Tuning an antibody against the bacterial ATP synthase epsilon chain

An arginine stands on a strand of the bacterial ATP synthase epsilon chain, with both acidic and hydrophobic residues nearby. That mixed surface is the target for the antibody Fv examined here. All the structures and effects on binding described below are computational predictions, and none was measured in a laboratory.

Target sequence: MSTDSPSHMNLKLLLPTEVLLEQPVTKIIAEAENGEFCLLPRHIDFVAALVPGILSFITEDGEERFAAIDRGILVKCGPDVSISAFQGIAGTHIDTLQALIDERFTVMDEHERKARSALARLEASTLRGFLNLEEPHG

Starting antibody: VH: QVQLVQSGAEVKKPGASVKVSCKAFGYNLIQDRVHWVRQAPGQGLEWVGWINFDNGKTNYAQKFQGRVTMTRDTSISTAYMELSRLRSDDTAVYYCARGDEDKKILDIWGQGTMVTVSS VL: DIQMTQSPSSVSASVGDRVTIACRASESISKFVNWYQQRPGKAPQLLIYAASNLQSGVPSRFSGSGSGTDFTLTINSLQPEDFATYYCQQEQKIPSTFGGGTKLEIK

Here is the predicted structure of the unmutated complex.
């Protein structure tokens, strides 16, 4: 009864060294290379390769909150939505986050550049595979 | 290095008011809430409410609605909780805590302020 | 309001023992339960959030599990500093609520 139709998603944003955010949310808006998309609790399982940009979400108590992420991978499995990114910033106003995207994500060390290139290739391959798997009309 | 430091212990008579302060050091409270939680002697933790430090919006437990007022002064990074019409059962340690709204946790706590209400 | 029920209310145990503390929510809160430790005379400290995530600086002998309404905190191989009171908490719905606490005492 209480578990057969989720009323929220469990959003988790992971960086290599920390969990940046994790909470119940009712809506997620993020950007992939092919455009902005929206996830709601009852959407089918989903995978996306995210581009640098703003992640926005609505908390259980109705607040809109934001995070800035570098490239990453979003995976929705049932109610669980996990985002893995190399860099991200949360806990501040959206105007500040947008400025930081250009300033922070244009300067990387050599290690980050290599990892980011490898991740971008993997994201593209992974997204296509999971989208085919998660289309029930196929 | 982040800490919340609260004002000192208070002794009050029934019917009076008390105002407890909570000052943040080494941290900006932007986008965070400051929660207040109390603990009567020998008892468990009881949530009183929160104030959003950035915009001043508040939310109080119904038990305290009408008797509690939470405010903040952003220029000195300080939150306040005022409880009026005190009763003997308001005797408790009052804690402030930072509410991290990305993880929905109370991760930094003040040292507590003992408020004693006695005739 | 979501009521959080802890059991047991107290436990006597020895250094080296394994202790499990239970917390039940009156309605589903998915995995969004937090666990706090309070040593005598001190403020509470966060141990675990979202049921199973260990807060930075917390020893790995602490672990948490559960989802829906039933949650547990487990302490493996108790140390002298672990004798304290433990609280579960939900912050998913207003008002935020805590369990009644579990006092862990030395045997």
């Amino acid at each position: 009864m209480s578990t057969d139709s989720p009323s929220h998603m469990n959003l988790k944003l992971l960086l290599p060294t920390e969990v940046l955010l994790e909470q119940p949310v009712t809506k997620i808006i993020a950007e992939a290379e092919n455009g902005e998309f929206c996830l709601l609790p009852r959407h089918i399982d989903f995978v996306a390769a995210l581009v640098p940009g703003i992640l926005s979400f609505i908390t259980e108590d109705g607040e809109e909150r934001f995070a800035a992420i570098d490239r990453g991978i979003l995976v929705k499995c049932g109610p669980d939505v996990s985002i893995s990114a190399f860099q991200g910033i949360a806990g501040t106003h959206i105007d500040t986050l947008q400025a930081l995207i250009d300033e922070r994500f244009t300067v990387m060390d050599e290690h980050e550049r290599k990892a980011r290139s490898a991740l971008a290739r993997l994201e593209a391959s992974t997204l296509r595979g999971f989208l085919n798997l998660e289309e029930p009309h196929g | 290095q982040v800490q919340l430091v609260q004002s000192g212990a208070e002794v009050k008579k029934p019917g009076a008011s008390v105002k407890v302060s909570c000052k943040a050091f080494g941290y900006n409270l932007i986008q965070d809430r400051v929660h207040w939680v109390r603990q009567a002697p020998g008892q468990g933790l009881e949530w009183v409410g929160w104030i959003n430090f950035d915009n001043g919006k508040t939310n109080y437990a119904q038990k305290f609605q009408g008797r509690v007022t939470m405010t903040r002064d952003t220029s000195i990074s300080t939150a306040y909780m005022e409880l009026s019409r005190l009763r003997s059962d308001d005797t408790a340690v009052y804690y402030c805590a930072r509410g991290d709204e990305d993880k929905k946790i109370l991760d930094i706590w003040g040292q507590g302020t003992m408020v004693t209400v006695s005739s | 309001d979501i009521q959080m029920t802890q059991s047991p209310s107290s436990v006597s145990a020895s250094v080296g023992d394994r202790v499990t503390i239970a917390c039940r929510a009156s309605e589903s809160i998915s995995k969004f339960v937090n666990w706090y430790q309070q040593r005598p005379g001190k403020a509470p400290q966060l141990l675990i959030y979202a049921a199973s995530n260990l807060q930075s600086g917390v020893p790995s002998r602490f672990s948490g599990s559960g989802s829906g309404t039933d949650f547990t905190l487990t302490i493996n191989s108790l140390q002298p500093e672990d004798f304290a009171t433990y609280y579960c908490q939900q912050e998913q719905k207003i008002p935020s609520t805590f369990g009644g606490g579990t006092k862990l005492e030395i045997k």

Numbering runs sequentially along each chain and follows no antibody scheme. Antibody residues are labelled heavy or light, and all others belong to the target.

At the start, CDR-H3 lies against the target strand from V19 to Q23 and reaches the arginine, R65. The light chain gathers around E22 and P24, while heavy R33 forms salt bridges with D61 and E63. Each candidate adds one mutation to the best design so far and is compared with it.

The first candidate carries heavy K103G in CDR-H3, and the modelled interface deteriorates sharply. The lysine hydrogen bonds to the backbone of V19. Glycine has no side chain and may also loosen the loop, but this is inference, because the variant cannot be placed reliably on the target. The lysine stays.

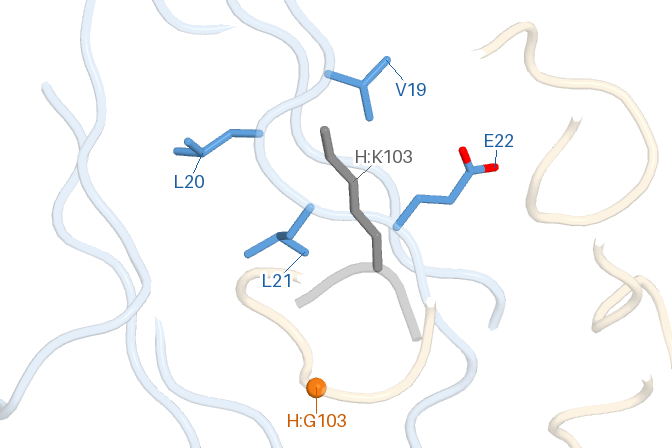
Heavy K103G is laid onto the earlier pose beside target V19, L20, L21 and E22, with the old side chain gray, the new residue orange and the target blue. Here and below, any dashes link polar atoms that lie close in one sampled model; the text goes by what most predictions agree on, which may be fewer bonds.

With heavy E101W, in the same loop, the modelled interface also deteriorates severely. The glutamate rests against R65 and makes a backbone hydrogen bond to Q23, although its charge lies close to the acidic D61 and E63. Tryptophan yields no trustworthy pose, so perhaps its bulk costs more than any relief from repulsion. The mutation is dropped.

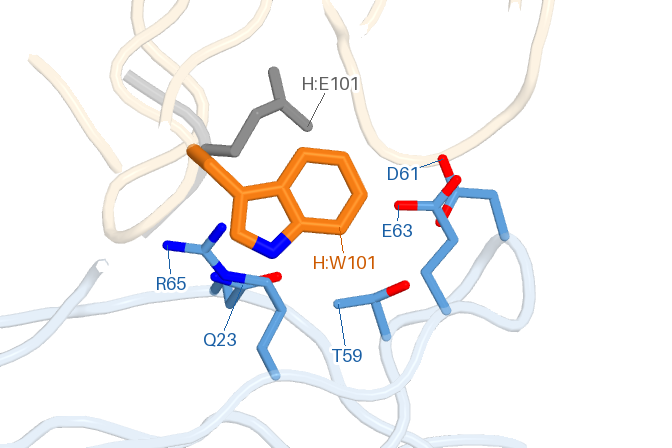
Heavy E101W is shown with target Q23, D61, E63 and R65.

Heavy D102Y changes the residue between those two, and the modelled interface improves. The aspartate touches L21 and forms a salt bridge with R65. Tyrosine gives up that bridge but packs against L21, F57, R65, F66 and A90. It keeps the backbone pairing with E22 and the hydrogen bond to the G91 backbone, and adds one to the F66 backbone. A ring with a polar tip seems to suit this largely hydrophobic patch, even though heavy R33 now lies near the like charge of R65. This becomes the best design so far.

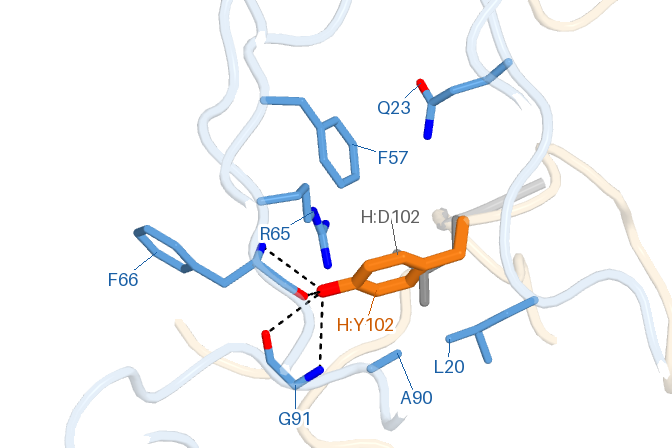
Heavy D102Y is shown among target F57, R65, F66, A90 and G91.

In CDR-L3, light Q92F improves the modelled interface as well. The glutamine lies against P24 and hydrogen bonds to E60. Phenylalanine loses that bond but touches both H8 and P24, and light I94 settles against D61. Aromatic rings often pack well on histidine and proline, which may explain the gain. The mutation is carried forward with heavy D102Y.

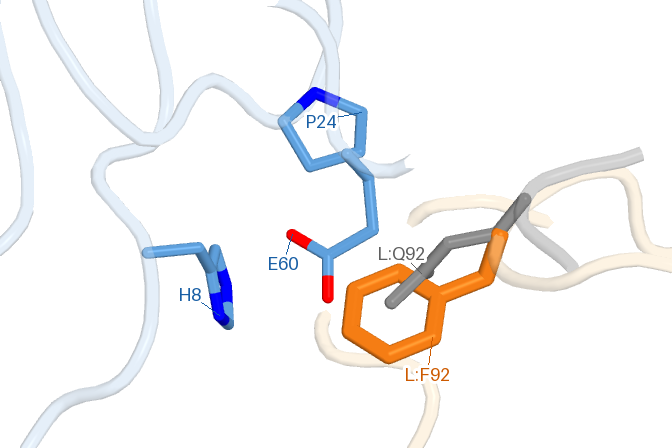
Light Q92F appears beside target H8, P24 and E60.

The next candidate makes light F32L in CDR-L1, and the modelled interface deteriorates greatly. Phenylalanine spans N10, E22, Q23 and P24, whereas leucine reaches only Q23 and P24. Neighboring light K31 also loses its packing and salt bridge with E22. The broad ring probably both covers the strand and steadies its neighbor, and it is retained.

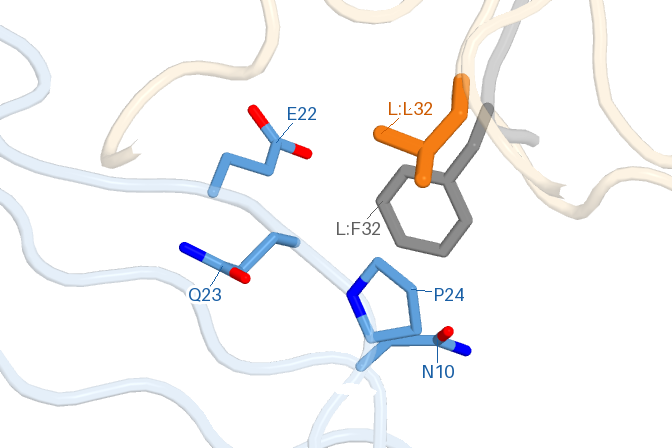
Light F32L is drawn with target N10, E22, Q23 and P24.

Heavy Y102D returns aspartate to CDR-H3, and the modelled interface deteriorates steeply. The salt bridge with R65 reappears, but the packing against F57, R65, F66 and A90 goes, as do the hydrogen bonds to the F66 and G91 backbones. Filling this patch appears to matter more than pairing with its charge. Tyrosine stays.

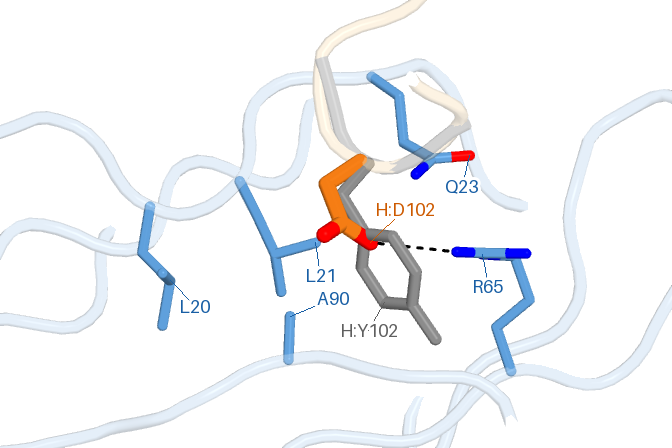
Heavy Y102D is shown with the old binder laid onto the new pose, near target L21, Q23, R65 and A90.

After light S30N in CDR-L1, the modelled interface deteriorates. Both serine and asparagine hydrogen bond to N10, so the contacts do not explain the difference. The best design so far keeps serine.

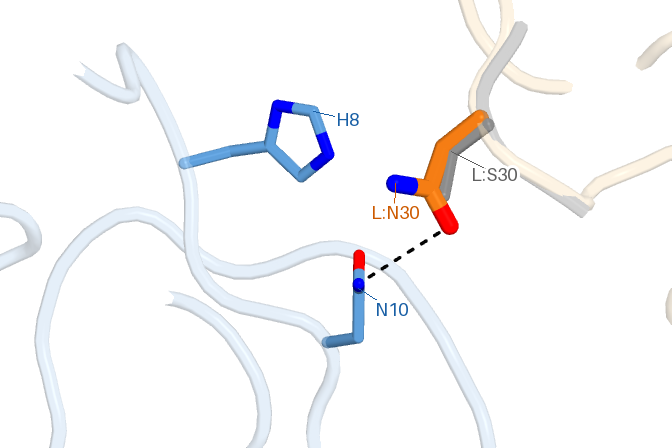
Light S30N appears next to target H8 and N10.

Heavy N52T, in CDR-H2, leaves the modelled interface essentially unchanged. Asparagine hydrogen bonds to E63, which threonine only grazes. Meanwhile heavy K57 gains a salt bridge with E63, heavy Y102 packs against G91, and heavy Q31 loses a backbone hydrogen bond to R65. The gains and losses may simply cancel, and the mutation is not adopted.

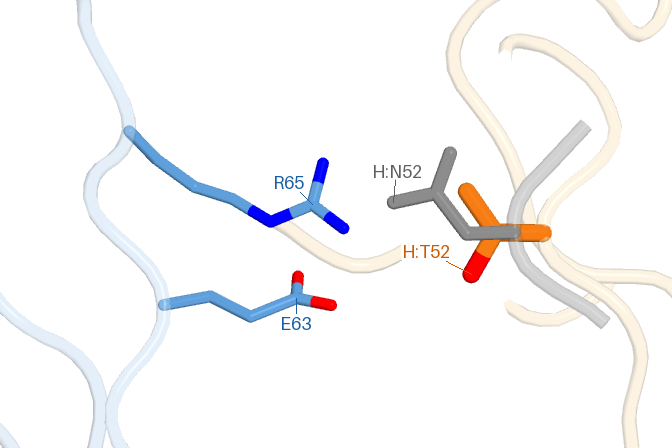
Heavy N52T is drawn with target E63 and R65.

With light E91V in CDR-L3, the modelled interface improves. The glutamate has no lasting contact with the target, and valine merely brushes P24. Elsewhere, heavy K103 gains packing against L20, while heavy Q31 loses its backbone hydrogen bond to R65. The benefit is probably indirect: a compact, uncharged side chain may help the adjacent CDR-H3 settle. Valine joins the best design so far.

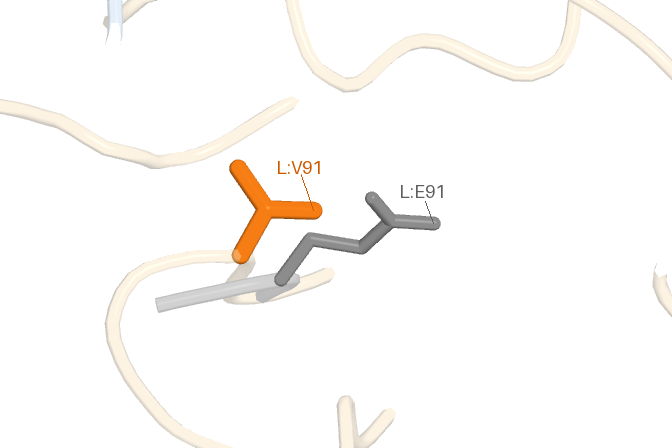
Light E91V is shown with no target residue close enough to be drawn.

Heavy K103Q puts an amide in CDR-H3, and the modelled interface deteriorates sharply. Lysine bonds to the V19 backbone and lies against L20. Glutamine bonds to the backbones of both but shifts its packing to L21. The added hydrogen bond apparently cannot make up for losing the L20 packing or the positive charge, so lysine remains.

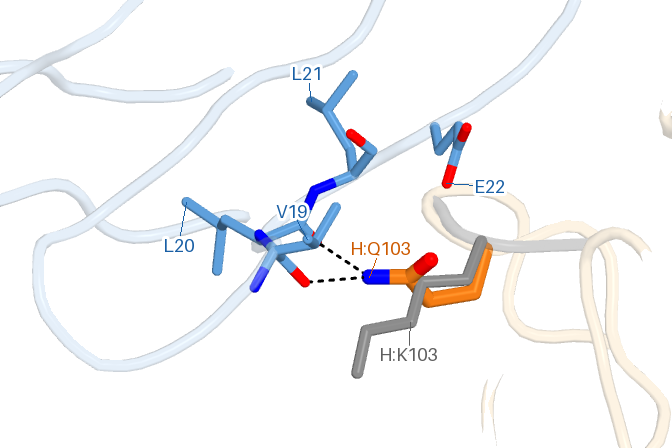
Heavy K103Q appears along target V19, L20, L21 and E22.

In the candidate bearing heavy W50H, in CDR-H2, the modelled interface deteriorates. Either ring only skims D61, so target contacts offer no explanation. Tryptophan may support the surrounding antibody loops, and it is kept.

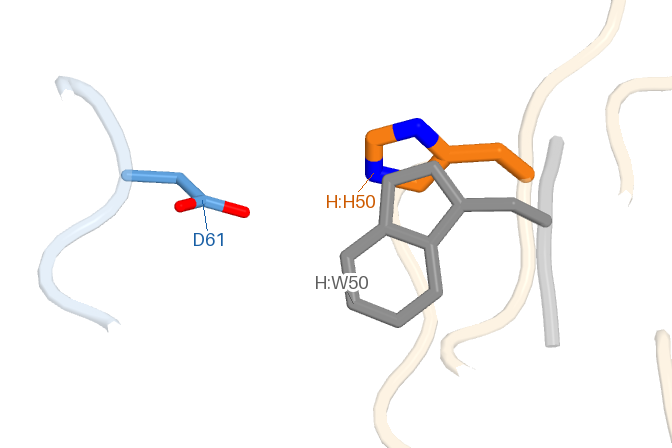
Heavy W50H is shown near target D61.

Light A50Y, in CDR-L2, makes the modelled interface deteriorate severely. Tyrosine touches E22 just as alanine does, but light K31 loses its salt bridge and packing there, and light F32 loses contact with E22 too. The large ring likely crowds these neighbors away. Alanine stays.

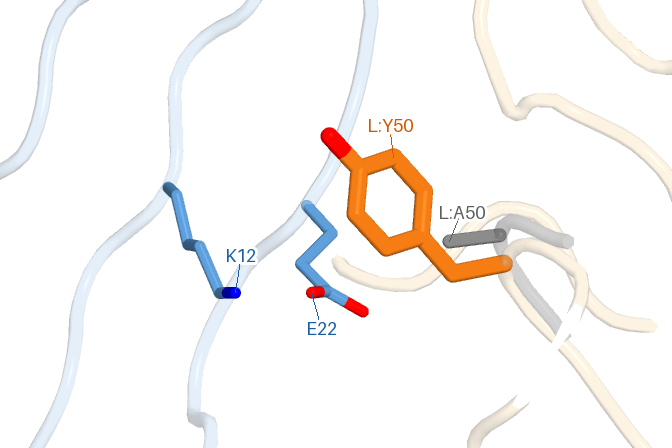
Light A50Y is drawn with target K12 and E22.

With heavy Q31R in CDR-H1, the modelled interface holds about level. Glutamine packs against H93 and hydrogen bonds to it, while arginine finds no consistent partner. This suggests that the contact with the target loop contributes little. The best design so far is unchanged.

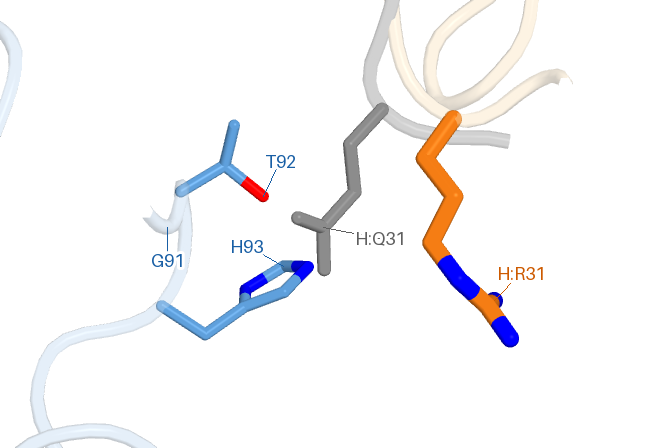
Heavy Q31R appears beside target G91, T92 and H93.

Heavy E101D shortens an acidic side chain in CDR-H3, and the modelled interface deteriorates. Aspartate keeps the backbone hydrogen bond to Q23 and the packing against R65, and even adds a salt bridge with R65. It also sits close to E63, which the glutamate no longer does in this design. That repulsion may outweigh the bridge, and glutamate is retained.

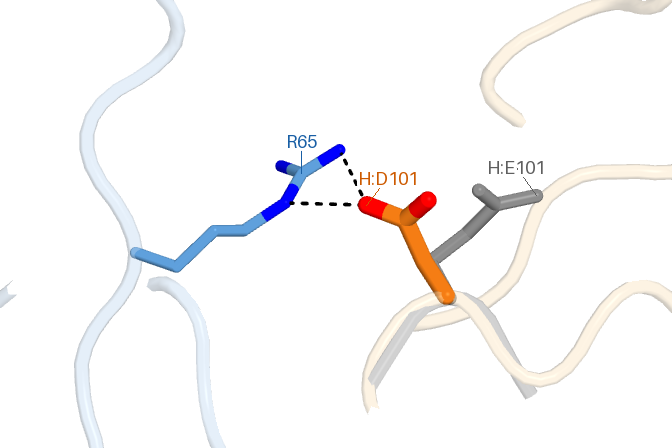
Heavy E101D is shown with target R65.

When heavy K103H places a ring in CDR-H3, the modelled interface deteriorates. Histidine keeps lysine's bond to the V19 backbone and its packing against L20, and adds a bond to the L20 backbone, so the contacts alone do not account for the loss. Lysine's reach or dependable charge may matter, while the preserved L20 packing could be why histidine costs less than glutamine or glycine. The mutation is set aside.

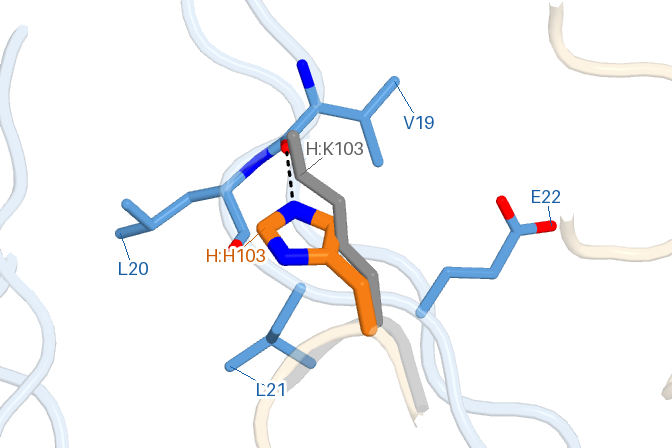
Heavy K103H is drawn along target V19, L20, L21 and E22.

The best design overall combines heavy D102Y, light Q92F and light E91V. Its modelled interface is greatly improved over the start and is predicted with confidence.

Final antibody: VH: QVQLVQSGAEVKKPGASVKVSCKAFGYNLIQDRVHWVRQAPGQGLEWVGWINFDNGKTNYAQKFQGRVTMTRDTSISTAYMELSRLRSDDTAVYYCARGDEYKKILDIWGQGTMVTVSS VL: DIQMTQSPSSVSASVGDRVTIACRASESISKFVNWYQQRPGKAPQLLIYAASNLQSGVPSRFSGSGSGTDFTLTINSLQPEDFATYYCQQVFKIPSTFGGGTKLEIK

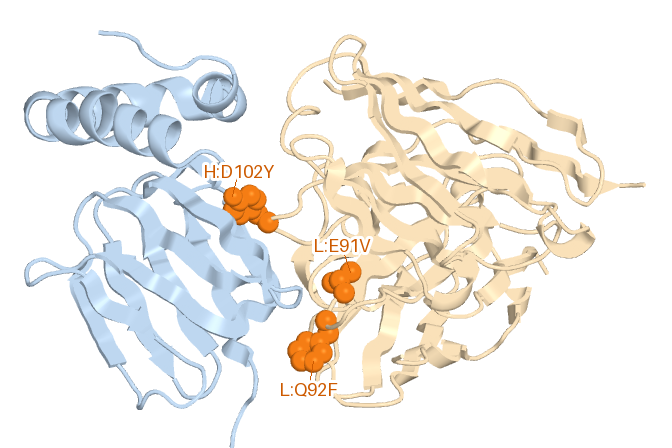
The whole final complex shows the target in pale blue and the antibody in pale orange, with side chains that differ from the start as orange spheres.

Against this target, the predictions favor a CDR-H3 that pairs its backbone with E22 and sets a tyrosine at heavy 102 among L21, F57, R65, F66 and A90. Of the residues tried on either side, they prefer glutamate at heavy 101, against R65, and lysine at heavy 103, reaching V19 and L20. In the light chain they favor aromatic rings at 32 and 92 around P24, a compact nonpolar residue at 91, and a small one at 50 that leaves light K31 room to pair with E22. Light S30 and heavy W50 are best retained, whereas heavy 31 and 52 each tolerate the substitution tried.

The predictions disfavor added bulk at heavy 101 or light 50, a smaller side chain at light 32, and trading broad packing for a salt bridge with R65. An extra polar contact alone is a poor guide to predicted binding on this surface.